# Sequential Mutations in a Nanobody Directed at a HigA-Family Antidote Protein

The target was the addiction module antidote protein of the HigA family from Enterobacterales, possibly a single domain of it.

Target sequence: MSTEKSEPTTVGEMLNEEFLIPLNISPNELAALMGTSHERIRLIIENGQRLTPEEAMLFSEIFSTDVLFWTRLQKIHDAWASK

Starting nanobody, with residues numbered sequentially along the chain: EVQLVESGGGLVQAGGSLRLSCAASGSISSTTAIGWYRQAPGKQRVVVASITRSGRIGYSNSVKGRFTISRDNAKNTVYLQMNSLKPEDTAVYYCWLISRSLERYWGQGTQVTVSS

The predicted pose of the binder on its target:
């Protein structure tokens, strides 16, 4: 019955749900931390856009993760989406 | 636990300069990010400037070219040099950091008032 693969978490969903909300960091504040636009953050969170390598490194630094945490999430979602 | 103490605020005329200091009770080199935000009465807080552990710096558009963030890891102190101040810069300025265990800390704030 539950043999269908579900859509994996996007990097934007992970960012928002597991980091921004618990840390009480708004998308606008994150944009300032990264030196980027609020619109860019919105595209990542709401439109599921992929991170650039620089953005993945910034996320890993700000949120104390391995950079591969973010790139693996992208690869998993990319693989799902290509099927 | 980290304690943050801001200093250097005050009253200044438009076009003037102030330098804010933030002394931390623990090592700032182990934090993921540290910086400044400001909050004017009745407004949401705004991150003004930040510096990451690796030294990457971010500024809000409203202060680019006028404000400079720097740090002295040996003194566990972060600075905000504020030049060309405008009345719109009037706010309480808070030093903040994110620890490696993903906890946020703020200082008590220092008032900056810019008169025309």

All structures and binding effects described here were computed from structural models; none was measured.

## 1. p.Thr52Leu + p.Tyr59Glu

With p.Thr52Leu + p.Tyr59Glu, both in CDR2, the binder was predicted to bind the target more tightly, and the double mutant became the incumbent. Thr52 had hydrogen-bonded to and packed against Glu61 on a target helix. Leu52 gave up that hydrogen bond but packed on both Glu61 and the neighboring target residue Ile62. Residue 59 grazed target Ala32 before and after, and binder Ser50 lost some of its packing on target Leu33. A larger nonpolar side chain beside Ile62 may have helped, but the two mutations were not separated, so neither can be credited alone.

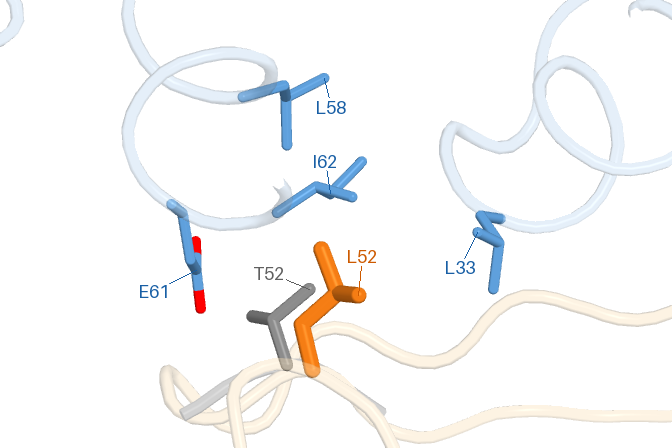
Close-up of p.Thr52Leu, with the old side chain in gray, the new one in orange and target residues Leu33, Leu58, Glu61 and Ile62 in blue. These views use one predicted model apiece and draw its polar contacts as dashes; only those that persist from model to model count as bonds in the text.

## 2. p.Ser54His

Mutant: p.Ser54His; predicted classification: strongly affinity-reducing. The incumbent was kept. Ser54, in CDR2, had held target Glu61 through hydrogen bonds from both its backbone and its side chain. With His54, the model no longer placed this residue reliably against the target. The likeliest reason is size, since histidine is much bulkier than serine.

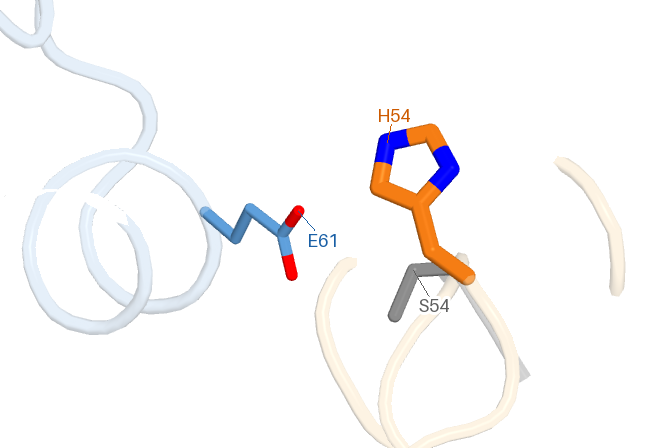
Close-up of p.Ser54His beside target residue Glu61.

## 3. p.Ser54Leu + p.Ile98Thr

Benchmarked against the incumbent, the p.Ser54Leu + p.Ile98Thr variant was predicted to rank far lower for binding and was not carried forward. Ser54 again started with its paired hydrogen bonds to target Glu61, while Ile98, in CDR3, lightly touched target residues Ile25 and Ile62. Neither replacement was placed with confidence. Leu54 is larger than serine and its side chain cannot hydrogen-bond, which may have contributed, but the effect of Thr98 could not be told apart from it.

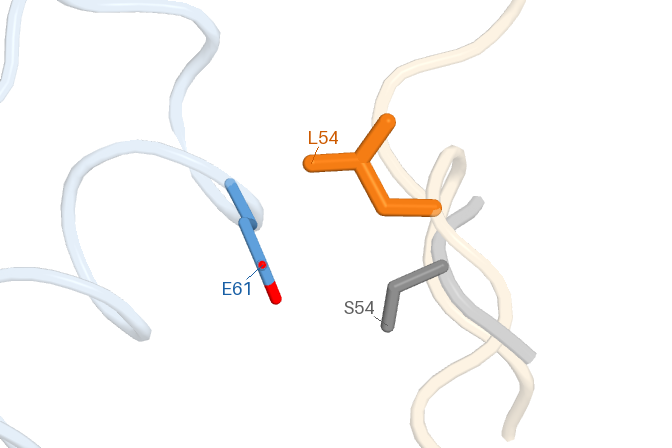
Close-up of p.Ser54Leu beside target residue Glu61.

## 4. p.Leu102Tyr

The modeled complex suggested that p.Leu102Tyr, versus the incumbent, greatly loosened binding to the target, so the incumbent stood. Leu102, in CDR3, had packed on the aromatic rings of target residues Phe19 and Phe63. The model found no dependable placement for Tyr102. Tyrosine is larger than leucine and carries a polar hydroxyl, a plausible mismatch for this greasy surface.

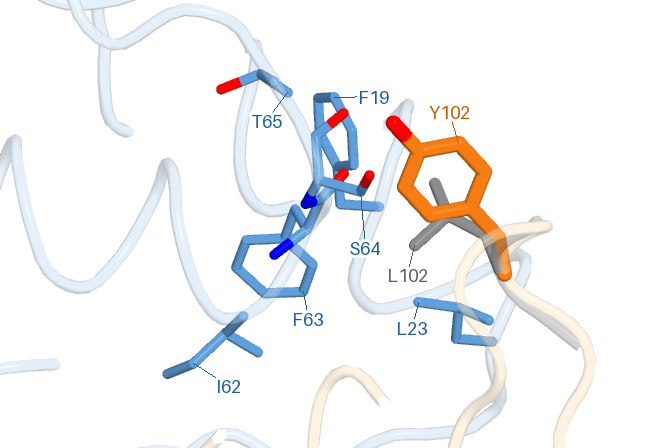
Close-up of p.Leu102Tyr, laid onto the earlier design's pose, with target residues Phe19, Leu23, Ile62, Phe63, Ser64 and Thr65.

## 5. p.Arg100Ser

With p.Arg100Ser, the binder was predicted to bind the target about as tightly as the incumbent, which was retained. Arg100, in CDR3, had made only slight contact with Ser64 in a target loop, and Ser100 did the same. Losing a long, charged side chain therefore appeared to cost little, presumably because it had contributed little.

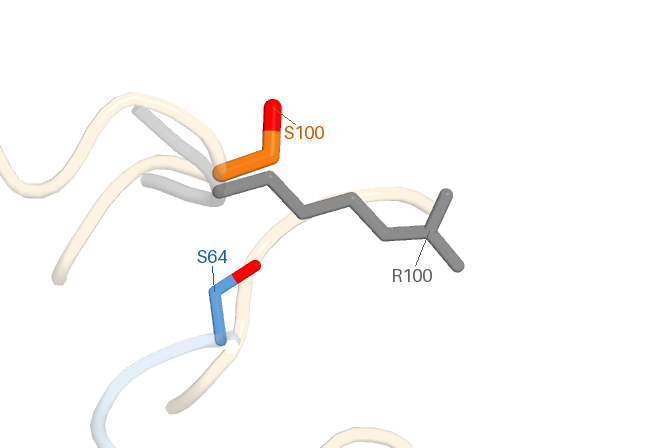
Close-up of p.Arg100Ser beside target residue Ser64.

## 6. p.Arg104Ser

Mutant: p.Arg104Ser; predicted classification: strongly affinity-reducing. The mutation was dropped. In the incumbent, the side chain of Arg104, in CDR3, hydrogen-bonded to the backbone of target Asn24, packed on target Ile25 and formed a salt bridge with target Glu29. Ser104 had no reliable modeled placement. Serine is probably too short to replace those contacts.

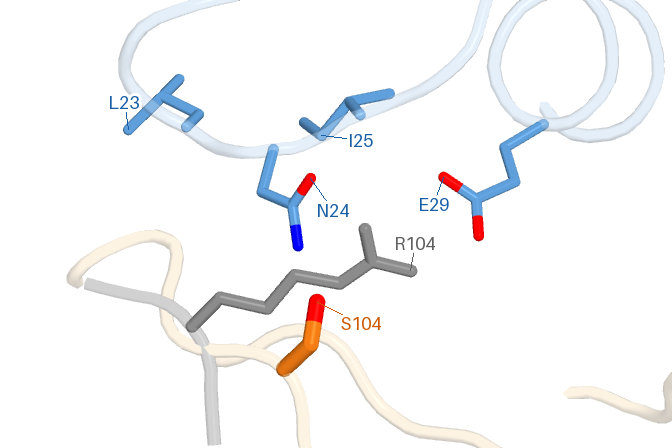
Close-up of p.Arg104Ser with target residues Leu23, Asn24, Ile25 and Glu29.

## 7. p.Ser50Asp

Benchmarked against the incumbent, the p.Ser50Asp variant was predicted to rank far lower for binding, and the incumbent was unchanged. Ser50, in CDR2, had lightly touched target residues Ala32 and Leu33, both on a helix. Asp50 could not be positioned with confidence. A negative charge facing these nonpolar side chains, with no partner identified for it, is a likely source of the penalty.

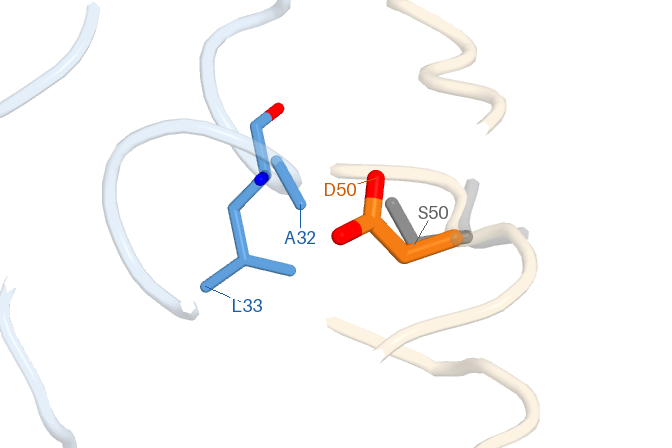
Close-up of p.Ser50Asp, laid onto the earlier design's pose, with target residues Ala32 and Leu33.

## 8. p.Arg53Lys

The modeled complex suggested that p.Arg53Lys, versus the incumbent, did not appreciably change binding to the target, and the mutation was not adopted. Arg53, in CDR2, had reached target Glu61 through a backbone hydrogen bond, and Lys53 made the same bond. Because that contact does not use the side chain, and both residues are positively charged, a near-neutral result is unsurprising.

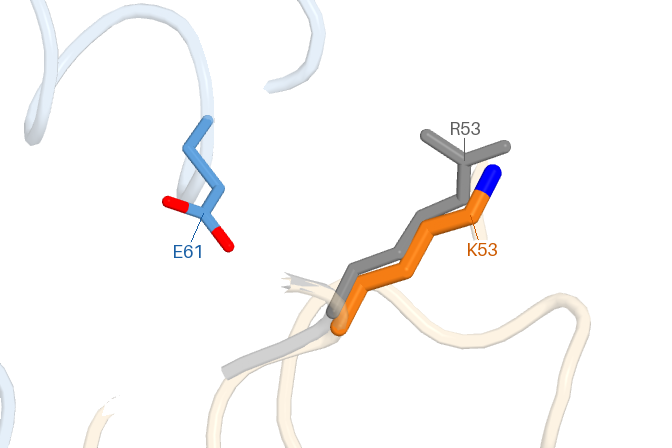
Close-up of p.Arg53Lys beside target residue Glu61.

## 9. p.Thr32Asn

With p.Thr32Asn, the binder was predicted to bind the target more tightly, and the mutant became the new incumbent. Thr32, in CDR1, had packed on target Ile62 and hydrogen-bonded through its side chain to that residue's backbone. Asn32 kept both contacts and added a hydrogen bond to target Ser64. Elsewhere, binder Leu102 gained packing on Ser64 and binder Arg104 on target Leu23. The extra hydrogen bond available to asparagine's amide probably contributed.

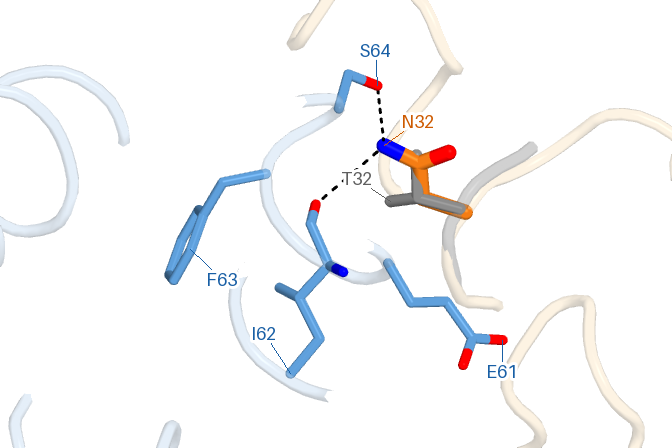
Close-up of p.Thr32Asn with target residues Glu61, Ile62, Phe63 and Ser64.

## 10. p.Ile98Leu

Mutant: p.Ile98Leu; predicted classification: affinity-enhancing. The mutation was carried forward into a new incumbent. At the mutated CDR3 site, contact actually shrank: Ile98 had brushed target residues Ile25, Leu33 and Ile62, whereas Leu98 touched only Ile62. Other parts of the interface shifted. Binder Asn32 gained a hydrogen bond to the backbone of target Glu61, and framework Tyr37 began to pack on and hydrogen-bond with target Glu29. In exchange, framework Arg45 lost its salt bridge with Glu29 and its hydrogen bond to the backbone of Asn24, and Leu102 lost its packing on Ser64. This mixed balance does not clearly explain the gain.

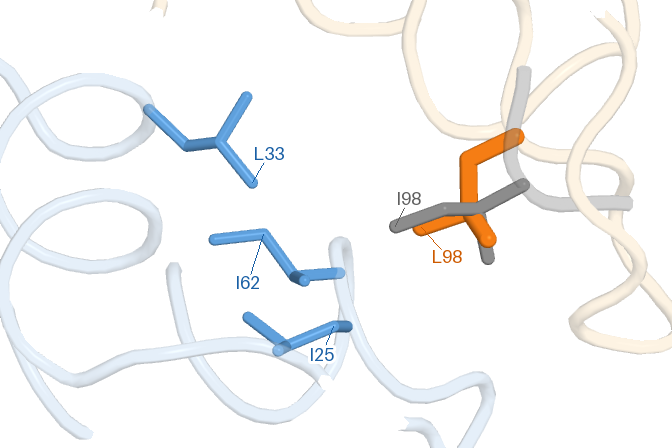
Close-up of p.Ile98Leu with target residues Ile25, Leu33 and Ile62.

## 11. p.Leu102Glu

Benchmarked against the incumbent, the p.Leu102Glu variant was predicted to rank far lower for binding and was set aside. Leu102 had packed on target residues Leu23 and Phe63. Glu102 still lay against both and also met Phe19, while binder Asn32 lost its hydrogen bond to the backbone of Glu61. The problem was thus not missing contact at position 102; more likely, a negative charge was poorly suited to a nonpolar surface.

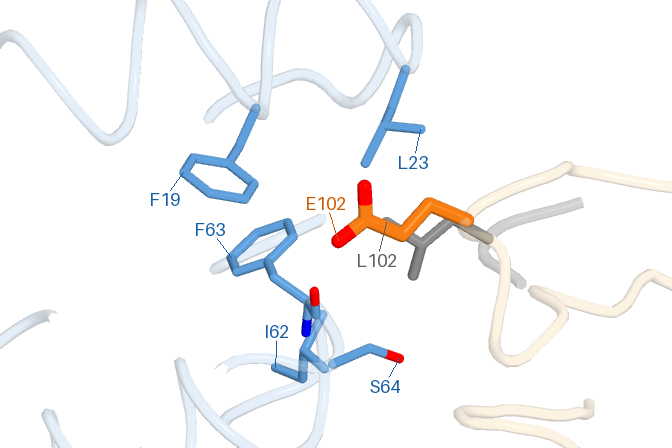
Close-up of p.Leu102Glu with target residues Phe19, Leu23, Ile62, Phe63 and Ser64.

## 12. p.Arg104Tyr

The modeled complex suggested that p.Arg104Tyr, versus the incumbent, loosened binding to the target, and the incumbent remained in place. Arg104 had hydrogen-bonded to the backbone of target Asn24 and formed a salt bridge with target Glu29. Tyr104 merely grazed target Leu23. Binder Arg45 recovered its own contacts with Asn24 and Glu29, but Tyr37 lost its contacts with Glu29. The aromatic ring evidently did not replace the polar contacts made by arginine.

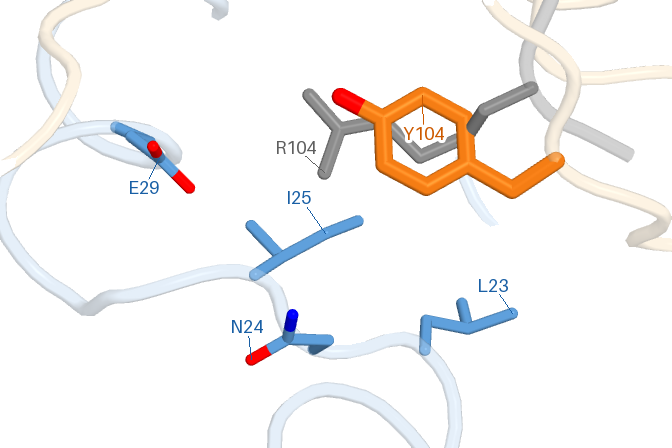
Close-up of p.Arg104Tyr with target residues Leu23, Asn24, Ile25 and Glu29.

## 13. p.Leu102His

With p.Leu102His, the binder was predicted to bind the target much less tightly, and the mutation was rejected. His102 kept the packing of Leu102 on target residues Leu23 and Phe63 and even gained a side-chain hydrogen bond to the backbone of Phe63. That bond did not rescue the mutant, perhaps because a polar ring is a poor substitute for leucine in nonpolar surroundings.

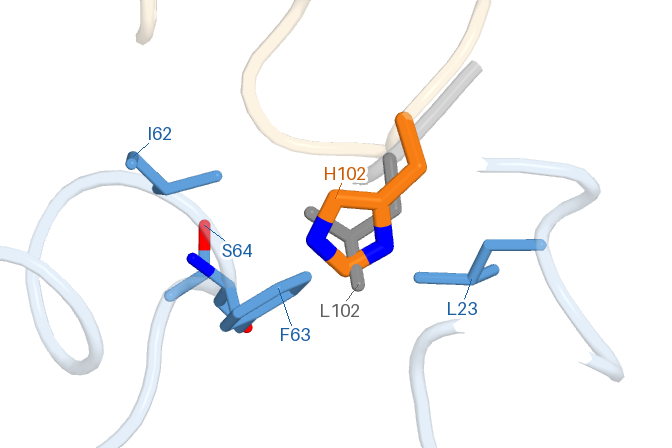
Close-up of p.Leu102His with target residues Leu23, Ile62, Phe63 and Ser64.

## 14. p.Arg56Pro

Mutant: p.Arg56Pro; predicted classification: approximately affinity-neutral. The incumbent was kept. Arg56, in CDR2, had formed a salt bridge with target Glu54, hydrogen-bonded to the backbone of target Met34 and packed on target Leu58. Pro56 retained only the packing on Leu58. The contacts alone would suggest a loss, so the lack of one is unexplained; the polar contacts may have been worth little overall.

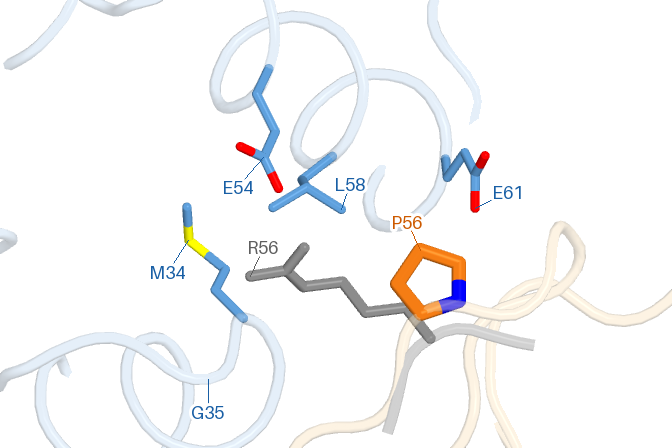
Close-up of p.Arg56Pro with target residues Met34, Gly35, Glu54, Leu58 and Glu61.

## 15. p.Arg104Gln

Benchmarked against the incumbent, the p.Arg104Gln variant was predicted to rank higher for binding and became the new incumbent. Arg104 had contacted the backbone of target Asn24 and the charged side chain of target Glu29. Gln104 gave up both and instead hydrogen-bonded through its side chain to the backbone of target Leu23. Glutamine is long and polar but uncharged, which may suit this site better, although the contact list alone does not show why one hydrogen bond should outweigh the interactions lost.

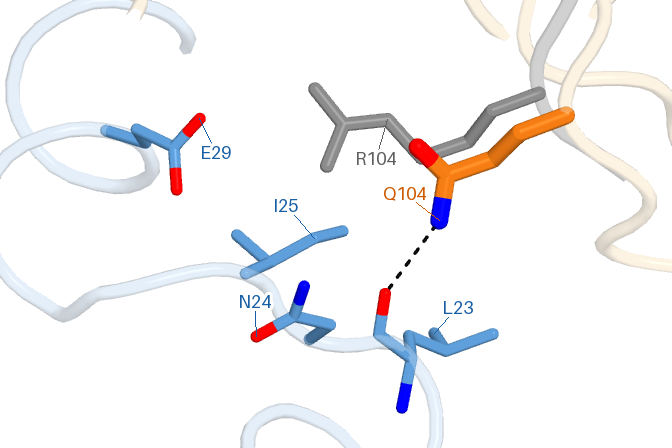
Close-up of p.Arg104Gln with target residues Leu23, Asn24, Ile25 and Glu29.

## 16. p.Asn32Ile

The modeled complex suggested that p.Asn32Ile, versus the incumbent, greatly loosened binding to the target, and the mutation was not carried forward. The side chain of Asn32 had hydrogen-bonded to the backbones of target residues Glu61 and Ile62 and to Ser64. Ile32 had no trustworthy modeled placement. Its side chain cannot form hydrogen bonds, which probably accounts for much of the loss.

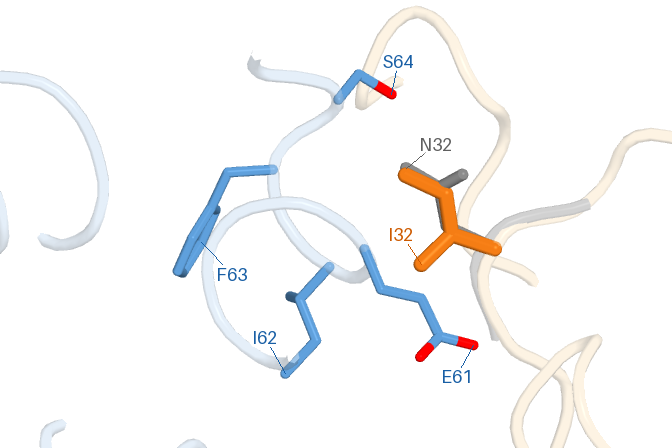
Close-up of p.Asn32Ile, laid onto the earlier design's pose, with target residues Glu61, Ile62, Phe63 and Ser64.

## Final design

The best design combined p.Thr32Asn + p.Thr52Leu + p.Tyr59Glu + p.Ile98Leu + p.Arg104Gln and was predicted to bind far more tightly than the starting nanobody.

Final nanobody sequence: EVQLVESGGGLVQAGGSLRLSCAASGSISSTNAIGWYRQAPGKQRVVVASILRSGRIGESNSVKGRFTISRDNAKNTVYLQMNSLKPEDTAVYYCWLLSRSLEQYWGQGTQVTVSS

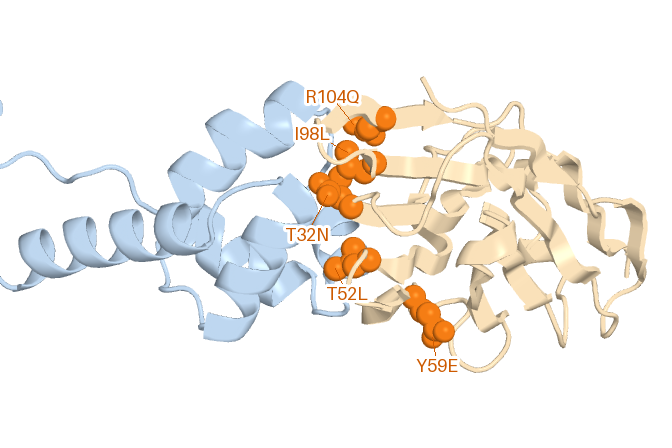
The whole final complex, with the target in pale blue, the binder in pale orange and the side chains that differ from the start as orange spheres.

## What this target wants from a binder

The predictions favored a binder that met the target's Glu61–Ser64 stretch with hydrogen bonds and its nonpolar patches with uncharged, greasy side chains. Position 32 called for a small polar residue: asparagine was favored over threonine, and isoleucine was strongly disfavored. Position 54 favored serine, which bonds to Glu61; histidine was strongly disfavored, and leucine failed only in company with another mutation.

Position 102 needed leucine against Leu23 and Phe63. Tyrosine, glutamate and histidine all fared far worse there, even when contact was maintained, so polar or charged groups are best avoided. Position 50, near Ala32 and Leu33, should not carry aspartate. Position 98 favored leucine over isoleucine, for reasons the contacts left unclear.

Position 104 favored a long, polar, neutral side chain: glutamine surpassed arginine, while tyrosine and especially serine did worse. Leucine at 52 and glutamate at 59 were favored only as a pair. Positions 53, 56 and 100 tolerated the changes tried, which makes them reasonable places to vary for other purposes.